# A nanobody against a DUF1653 domain-containing protein

A tyrosine sat in the middle of three consecutive aromatic residues on one strand of the target, a DUF1653 domain-containing protein. The binder was a 116-residue nanobody, and each step introduced mutations into the best design so far. Every structure and binding outcome described here was computed, and none was measured.

Target sequence: MTTMKKPDIGTKMYFVCEHLYCIPNHAGPVKEYCVCEAEVVGFFTGGYTEVQLVGDDPNGHRTPYYFKLSEIGERVFYAPEEAAGYAQTLTVRYERIWGWLGAPDIPMRRPWENLLKSRKEGTT

Starting nanobody: QLQLVESGGGLVQAGGSMRLSCAASGSIIDYDYGWHRQAPGKQRELVAAIDDEITAYDDSVKGRFTISRDNTKNTVYLQMNSLKVEDTAVYYCARRESSSSSWDYWGQGTQVTVSS

This is the structural model for those sequences.
Amino acid sequence: MTTMKKPDIGTKMYFVCEHLYCIPNHAGPVKEYCVCEAEVVGFFTGGYTEVQLVGDDPNGHRTPYYFKLSEIGERVFYAPEEAAGYAQTLTVRYERIWGWLGAPDIPMRRPWENLLKSRKEGTT
Amino acid sequence: QLQLVESGGGLVQAGGSMRLSCAASGSIIDYDYGWHRQAPGKQRELVAAIDDEITAYDDSVKGRFTISRDNTKNTVYLQMNSLKVEDTAVYYCARRESSSSSWDYWGQGTQVTVSS
Repeated sequence: MTTMKKPDIGTKMYFVCEHLYCIPNHAGPVKEYCVCEAEVVGFFTGGYTEVQLVGDDPNGHRTPYYFKLSEIGERVFYAPEEAAGYAQTLTVRYERIWGWLGAPDIPMRRPWENLLKSRKEGTT
Repeated sequence: QLQLVESGGGLVQAGGSMRLSCAASGSIIDYDYGWHRQAPGKQRELVAAIDDEITAYDDSVKGRFTISRDNTKNTVYLQMNSLKVEDTAVYYCARRESSSSSWDYWGQGTQVTVSS
């Protein structure tokens, strides 16, 4: 059976957000990957299912998010550690590009890192 | 540069019908499109989305609204039937890449007013 189960309303889910920020005295913004938390609030149904979530964006603004049901386990997760692992992968890839182009004077931010530390501590 | 231009809005009597159009300046193939609406004092909300030929709707509009597309005209439509006063809003056409959680291009909106 290929039909995905819909998460319950109120379920917390986790996914990777991009956040652009400026480095002082540098042209243009740089990108960081954050883990965002959002709560399932609704669905749009028909030929496929869209899941609507609401949570804060990296700047603290309450924001609606939309994922296809088929994207659970790929881009949106039940565990924050899974999203943080994906954010780490994306960050390492992005930092490799930065190294190719030259590193900025200010170190790249890794907001997801504490979630990986927190997972280790939470499971002991 | 992509342009999305909505048309077809206006004043309509409750129970009436109206069709909105969203003309894209480029191909609409490979993208998802959605109609959103924002009533005064309320948050903008998705009401219908289309991925290729497959559609999804908010429960409040199911059976009354139909989203569709014409790939040869690069146009996305919203057919609205059995309109209610609570459907009064500014309606926006938006596009996203199929793997995005964000709608990355928006039209300027078209006003729909349903009178009782």

That tyrosine was the target's Y66, flanked by Y65 and F67. Numbering runs sequentially along each chain and follows no antibody scheme. The starting nanobody could not be placed on the target with any confidence.

## Step 1: A56F

Predicted affinity for the A56F variant went down. The mutation replaced a methyl group in CDR2 with an aromatic ring, but neither version docked reliably, so no contact could account for the loss. Alanine stayed.

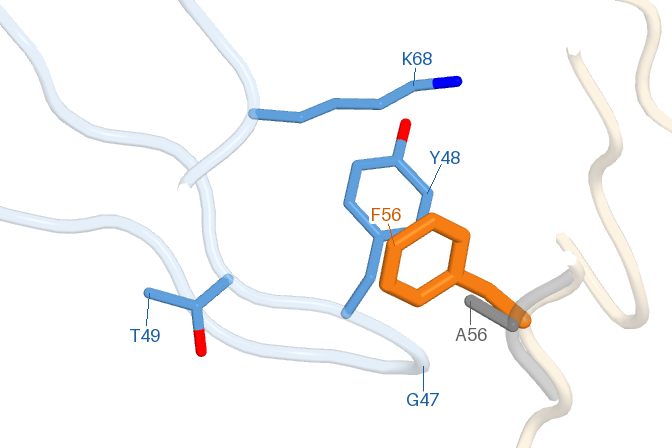
A56F near target G47, Y48, T49 and K68, with the old binder laid onto the new pose, the old side chain in gray, the new in orange and target residues in blue. In every panel, a dashed line is a polar contact in that particular model; only those that persist from model to model count as bonds in the text.

## Step 2: T55A+S99P+W103Y

The T55A+S99P+W103Y variant looked like a worse binder in the model than the starting design. It removed a hydroxyl from CDR2, and gave CDR3 a proline and a smaller ring. The placement remained uncertain, no single mutation could be blamed, and the set was dropped.

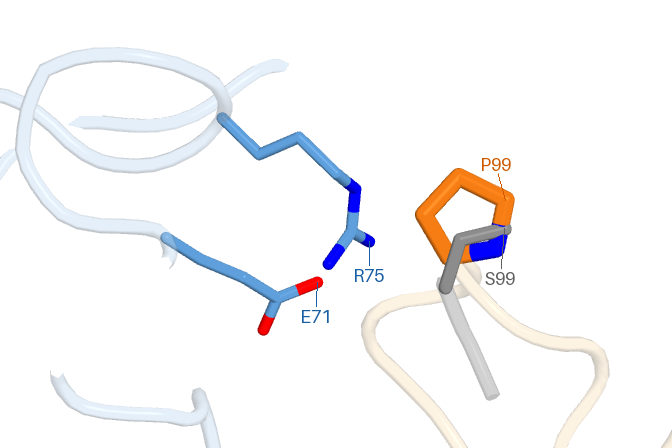
S99P with target E71 and R75.

## Step 3: S98W+S99W

Variant S98W+S99W showed a loss in predicted affinity. Two tryptophans gave CDR3 much more surface to bury, yet no dependable binding mode emerged. Both serines stayed.

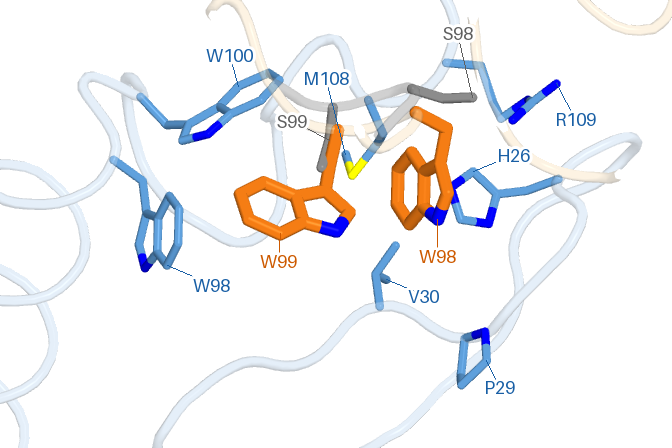
S98W+S99W, with the old binder laid onto the new pose, near the target's H26, P29, V30, W98, W100, M108 and R109.

## Step 4: S98N

With S98N in place, the binder was predicted to underperform the starting design. This milder, polar change in CDR3 also left the complex unresolved, with no contacts to explain the result, and it was discarded.

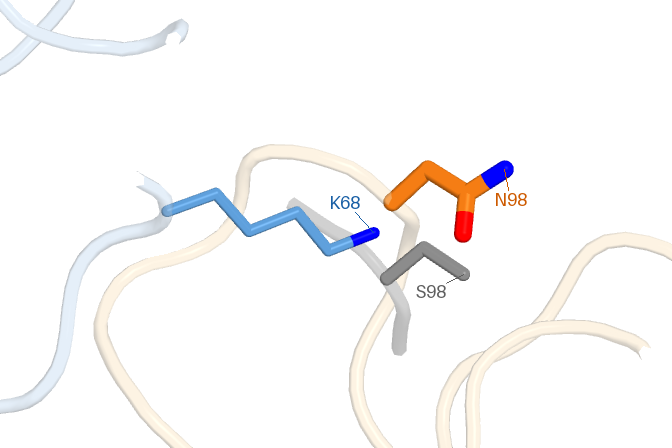
S98N with target K68.

## Step 5: I50M

I50M hurt computed binding. A flexible methionine replaced a branched isoleucine in CDR2, but without a trustworthy structure the cause was unclear. The starting design remained the best so far.

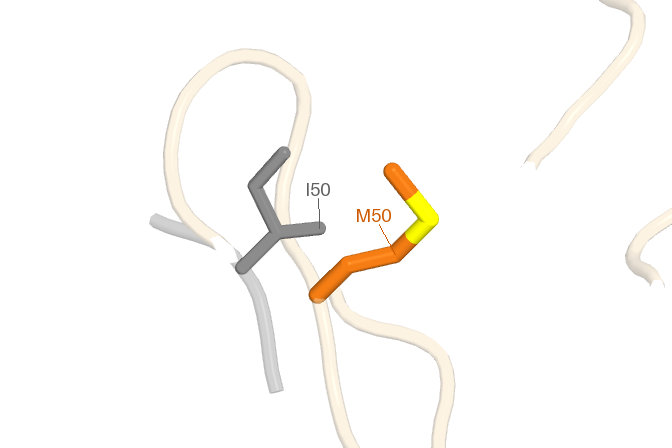
I50M, with no target residue close enough to be drawn.

## Step 6: W103Y

Modeling suggested that, upon W103Y, the binder gained affinity for the target. The nanobody now had a credible placement, with its new CDR3 tyrosine resting against target Y66. In CDR2, binder T55 and Y57 formed main-chain hydrogen bonds with target G47 and T45, respectively.

The smaller ring may have fitted beside Y66 more easily than tryptophan did. The same mutation had been part of step 2, where its companions apparently outweighed it. W103Y was carried forward.

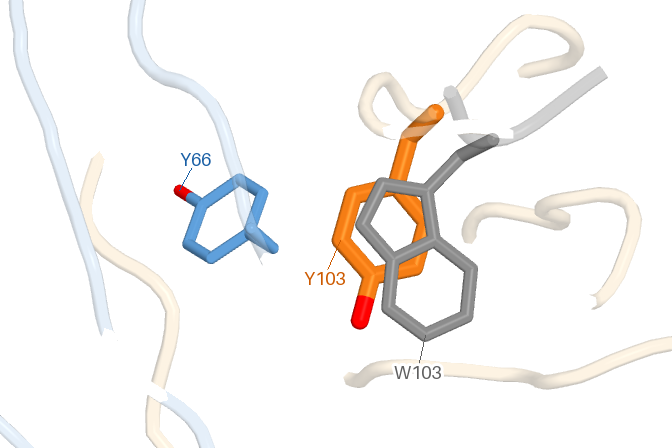
W103Y with target Y66.

## Step 7: Y57I+S98R

Predicted affinity for the Y57I+S98R variant fell sharply. Binder Y57 had paired with the backbone of target T45, while S98 had only grazed target E71 and R75. The variant no longer docked convincingly. Losing the ring or bringing a positive charge near R75 could have been responsible, and neither mutation was kept.

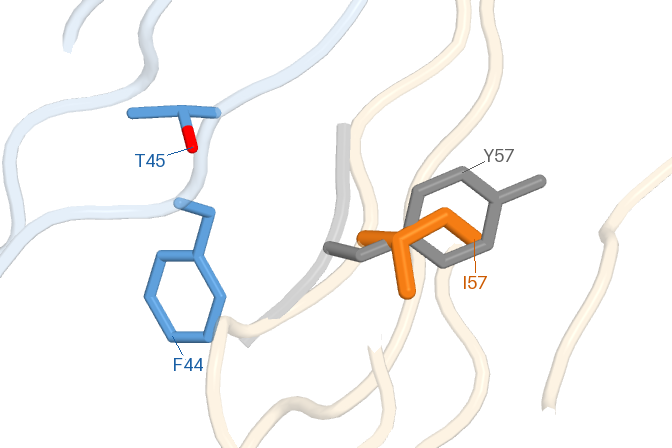
Y57I with target F44 and T45, the variant laid onto the earlier design's pose.

## Step 8: I54F+T55L

The I54F+T55L variant was modeled as a far worse binder than the best design so far. Binder I54 had lain against target G47 and Y48, next to the backbone bond between T55 and G47. With both CDR2 side chains enlarged, the placement became unreliable, perhaps because this close approach to the target loop left little room. The pair was dropped.

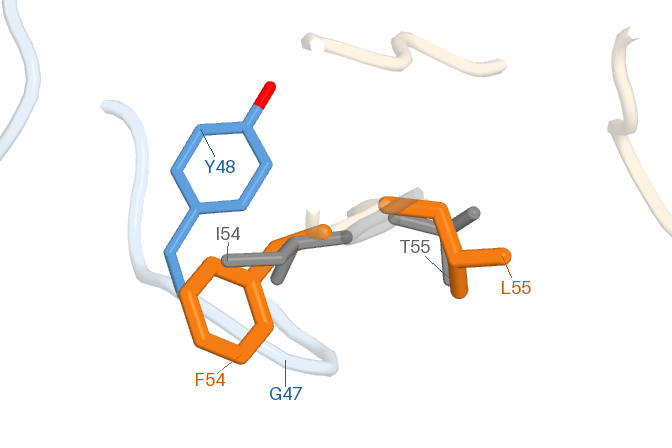
I54F+T55L with target G47 and Y48.

## Step 9: A56L+S101P

Variant A56L+S101P brought a gain in predicted affinity. In CDR2, alanine had touched target F44, T45 and Y48, and leucine extended that reach to G46 and E50. In CDR3, proline kept serine's contacts with target Y65 and F67 and its backbone bond to Y66.

Elsewhere, binder D51 gained a hydrogen bond to target Y48, and binder S102 settled against Y65. Target K68 lost its salt bridge with binder D32 and its packing with D51, but also its proximity to the like-charged binder R96. Fuller packing and a stiffer loop were both plausible contributors, and both mutations were carried forward.

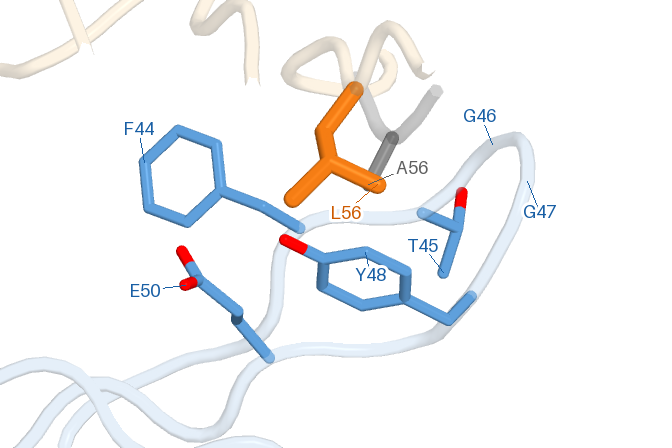
A56L with target F44, T45, G46, G47, Y48 and E50.

## Step 10: A49M+Y57V

With A49M+Y57V in place, the binder was expected to fall short of the best design so far. Binder A49 had made no steady contact, and methionine only brushed target Y48 and E50. Valine preserved the backbone bond to target T45, but the nanobody's framework K62 stopped packing against that threonine. These CDR2 changes seemed to trade a useful contact for marginal ones, and both were discarded.

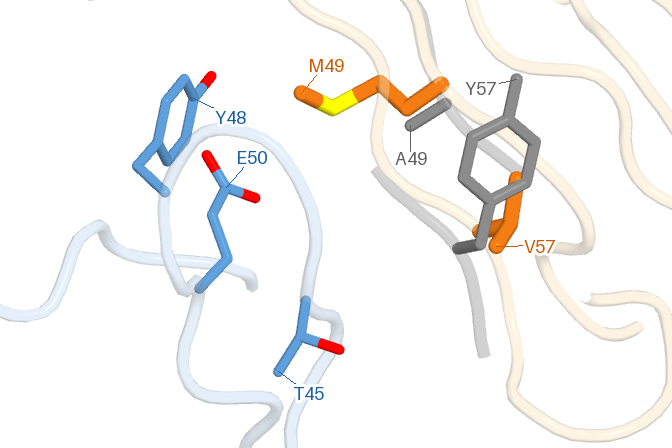
A49M+Y57V with target T45, Y48 and E50.

## Step 11: L56A+P101S+Y103F

L56A+P101S+Y103F badly hurt predicted binding. Undoing step 9 withdrew binder position 56 from target G46 and E50, removed the D51 bond to target Y48 and the S102 contact with target Y65, and restored the earlier arrangement around target K68. Phenylalanine still lay against target Y66, so the cost of losing the hydroxyl could not be separated from the reversions. None was kept.

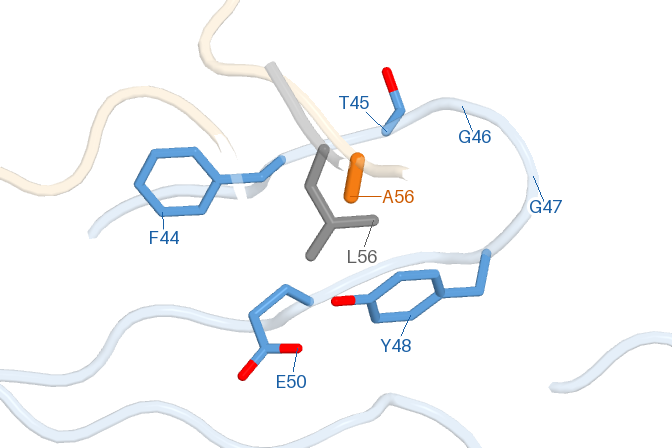
L56A with target F44, T45, G46, G47, Y48 and E50.

## Step 12: P101S

Modeling suggested that the binder lost affinity upon P101S. Serine made the same contacts as proline with target Y65, Y66 and F67, but binder R96 lost its hydrogen bond to the Y66 backbone. Proline restricts backbone rotation, so it may have helped by holding CDR3 in a shape that suited the target strand. It stayed.

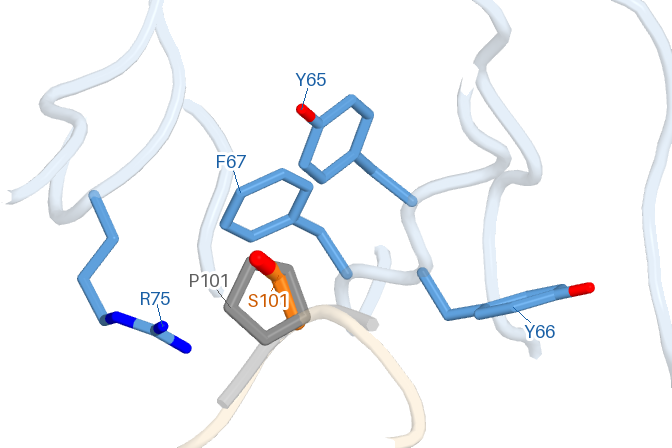
P101S with target Y65, Y66, F67 and R75.

## Step 13: Y57V

Predicted affinity for the Y57V variant dropped. The main-chain bond to target T45 survived, but binder K62 lost both its hydrogen bond and its packing with T45. The tyrosine side chain therefore seemed to matter indirectly, perhaps by supporting the neighboring framework, which would also fit step 10. Y57 was retained.

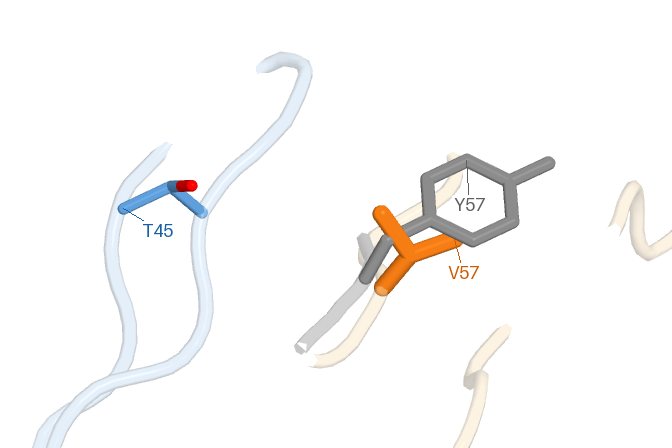
Y57V with target T45.

## Step 14: L56I+P101L+S102E

The L56I+P101L+S102E variant looked like a better binder in the model than the best design so far. Leucine at 101 kept the backbone bond to target Y66 and the contacts with Y65 and F67, and also packed against F15, Y66 and R75. Binder S98 gained a backbone hydrogen bond to target R75, although binder R96 now sat near that like charge.

Isoleucine at 56 held leucine's contacts except target G46, and E102 lay against target Y65 as serine had. Binder D51 lost its bond to Y48, and K62 its packing on T45. The wider hydrophobic contact at 101 was a likely source of the gain, but this step did not isolate it. All three mutations were carried forward.

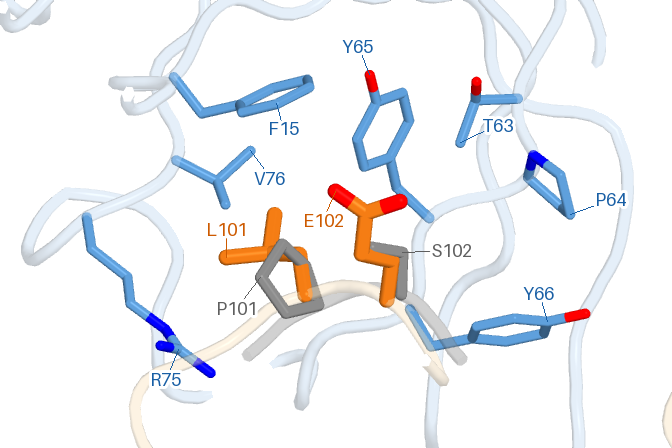
P101L+S102E with target F15, T63, P64, Y65, Y66, R75 and V76.

## Step 15: Y57V+L101S

Variant Y57V+L101S showed a large loss in computed affinity. Both positions kept their backbone bonds, but serine gave up leucine's packing against target F15, Y66 and R75, and binder S98 lost its bond to R75. Backbone pairing alone was apparently not enough to sustain the interface. Both mutations were dropped.

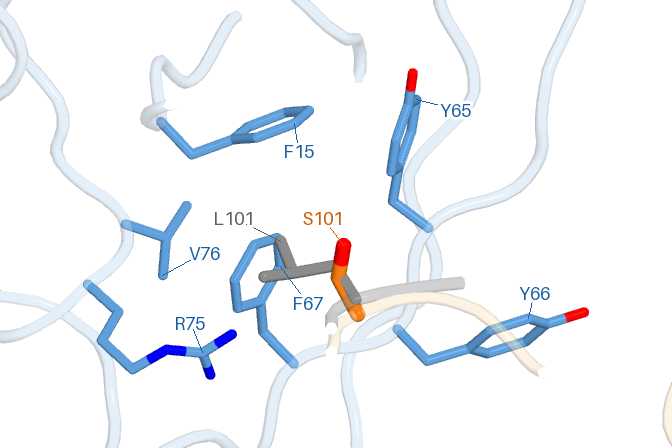
L101S with target F15, Y65, Y66, F67, R75 and V76.

## Step 16: S98D+S99A+L101I

With S98D+S99A+L101I in place, the binder was predicted to fall far behind the best design so far. Both CDR3 serines had made backbone hydrogen bonds to target R75, and L101 had nestled among the aromatics, but the variant could not be placed reliably. Isoleucine branches closer to the backbone than leucine and may have fitted poorly, though either serine mutation could also have disturbed the loop. The set was discarded.

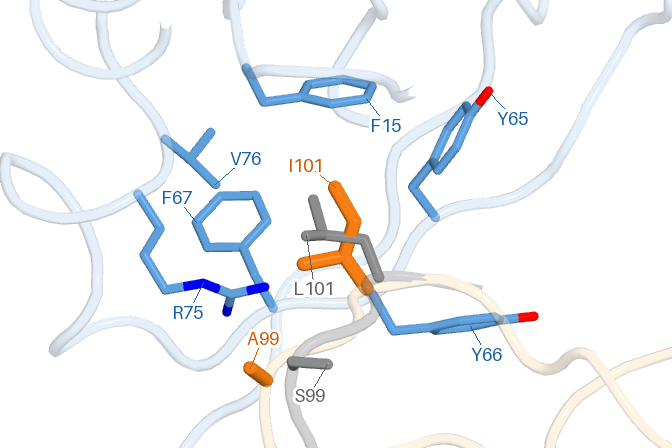
S99A+L101I with target F15, Y65, Y66, F67, R75 and V76.

## Step 17: L101S

L101S alone greatly hurt predicted binding. Serine still touched target Y65 and F67 and bonded to the Y66 backbone, but the packing against F15, Y66 and R75 disappeared, as did the bond from binder S98 to R75. Separating binder R96 from target R75 did not compensate. This isolated leucine's advantage over serine, probably its ability to cover the aromatic patch, and L101 stayed.

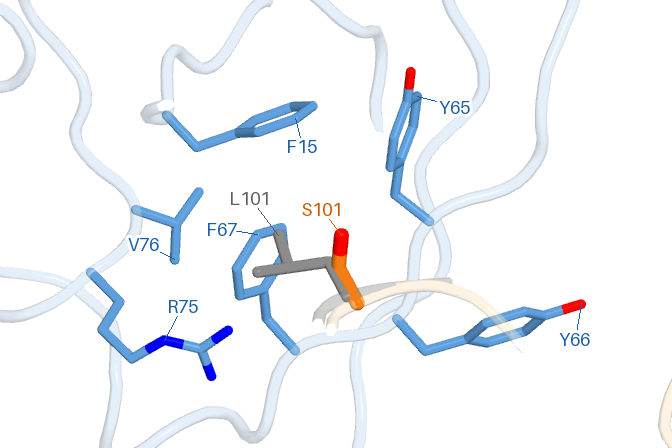
L101S with target F15, Y65, Y66, F67, R75 and V76.

## Step 18: S99G+L101S

Modeling suggested that, upon S99G+L101S, the binder lost affinity. Glycine kept the backbone bond to target R75, while the contact changes of step 17 recurred and binder R96 also lost its bond to the target's Y66 backbone. The decline was milder than with L101S alone, which the contacts did not explain. Neither mutation was kept.

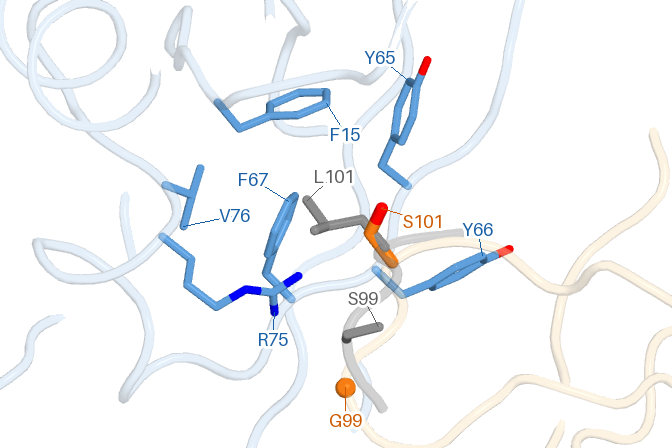
S99G+L101S with target F15, Y65, Y66, F67, R75 and V76.

## What the target wanted from a binder

The best design overall came from step 14 and differed from the start by A56I+S101L+S102E+W103Y. It was predicted to bind far better than the starting nanobody, with moderate confidence in the modeled interface.

Final nanobody: QLQLVESGGGLVQAGGSMRLSCAASGSIIDYDYGWHRQAPGKQRELVAAIDDEITIYDDSVKGRFTISRDNTKNTVYLQMNSLKVEDTAVYYCARRESSSLEYDYWGQGTQVTVSS

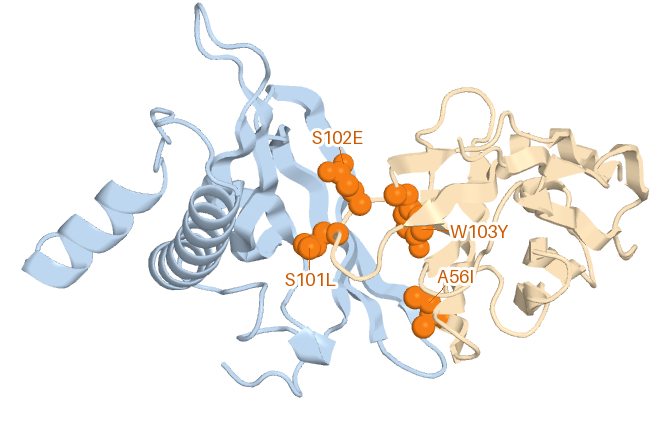
The whole final complex, with the target in pale blue, the binder in pale orange and the side chains that differ from the start as orange spheres.

The predictions favored backbone pairing with two stretches of the target, reinforced by well-fitted hydrophobic side chains. In CDR3, position 101 paired with target Y66 and did best as a leucine reaching F15, Y65, F67 and R75. Tyrosine was preferred to tryptophan at 103, against Y66. Around them, binder S98 and S99 bonded to target R75, and binder R96 formed a salt bridge with target E50.

In CDR2, T55 and Y57 paired with target G47 and T45, and tyrosine was favored over valine at 57. The better designs carried leucine or isoleucine at 56, against target F44, T45, Y48 and E50, although neither those residues nor E102 were tested as single mutations. Binder D51 added a salt bridge with target K68, and framework L46 lay against target F44 and Y66.

The predictions argued most clearly against serine at 101 and valine at 57, even though both preserved their backbone bonds. They also disfavored enlarging 54 and 55 together, and every variant that replaced S98, though most of those carried other mutations too.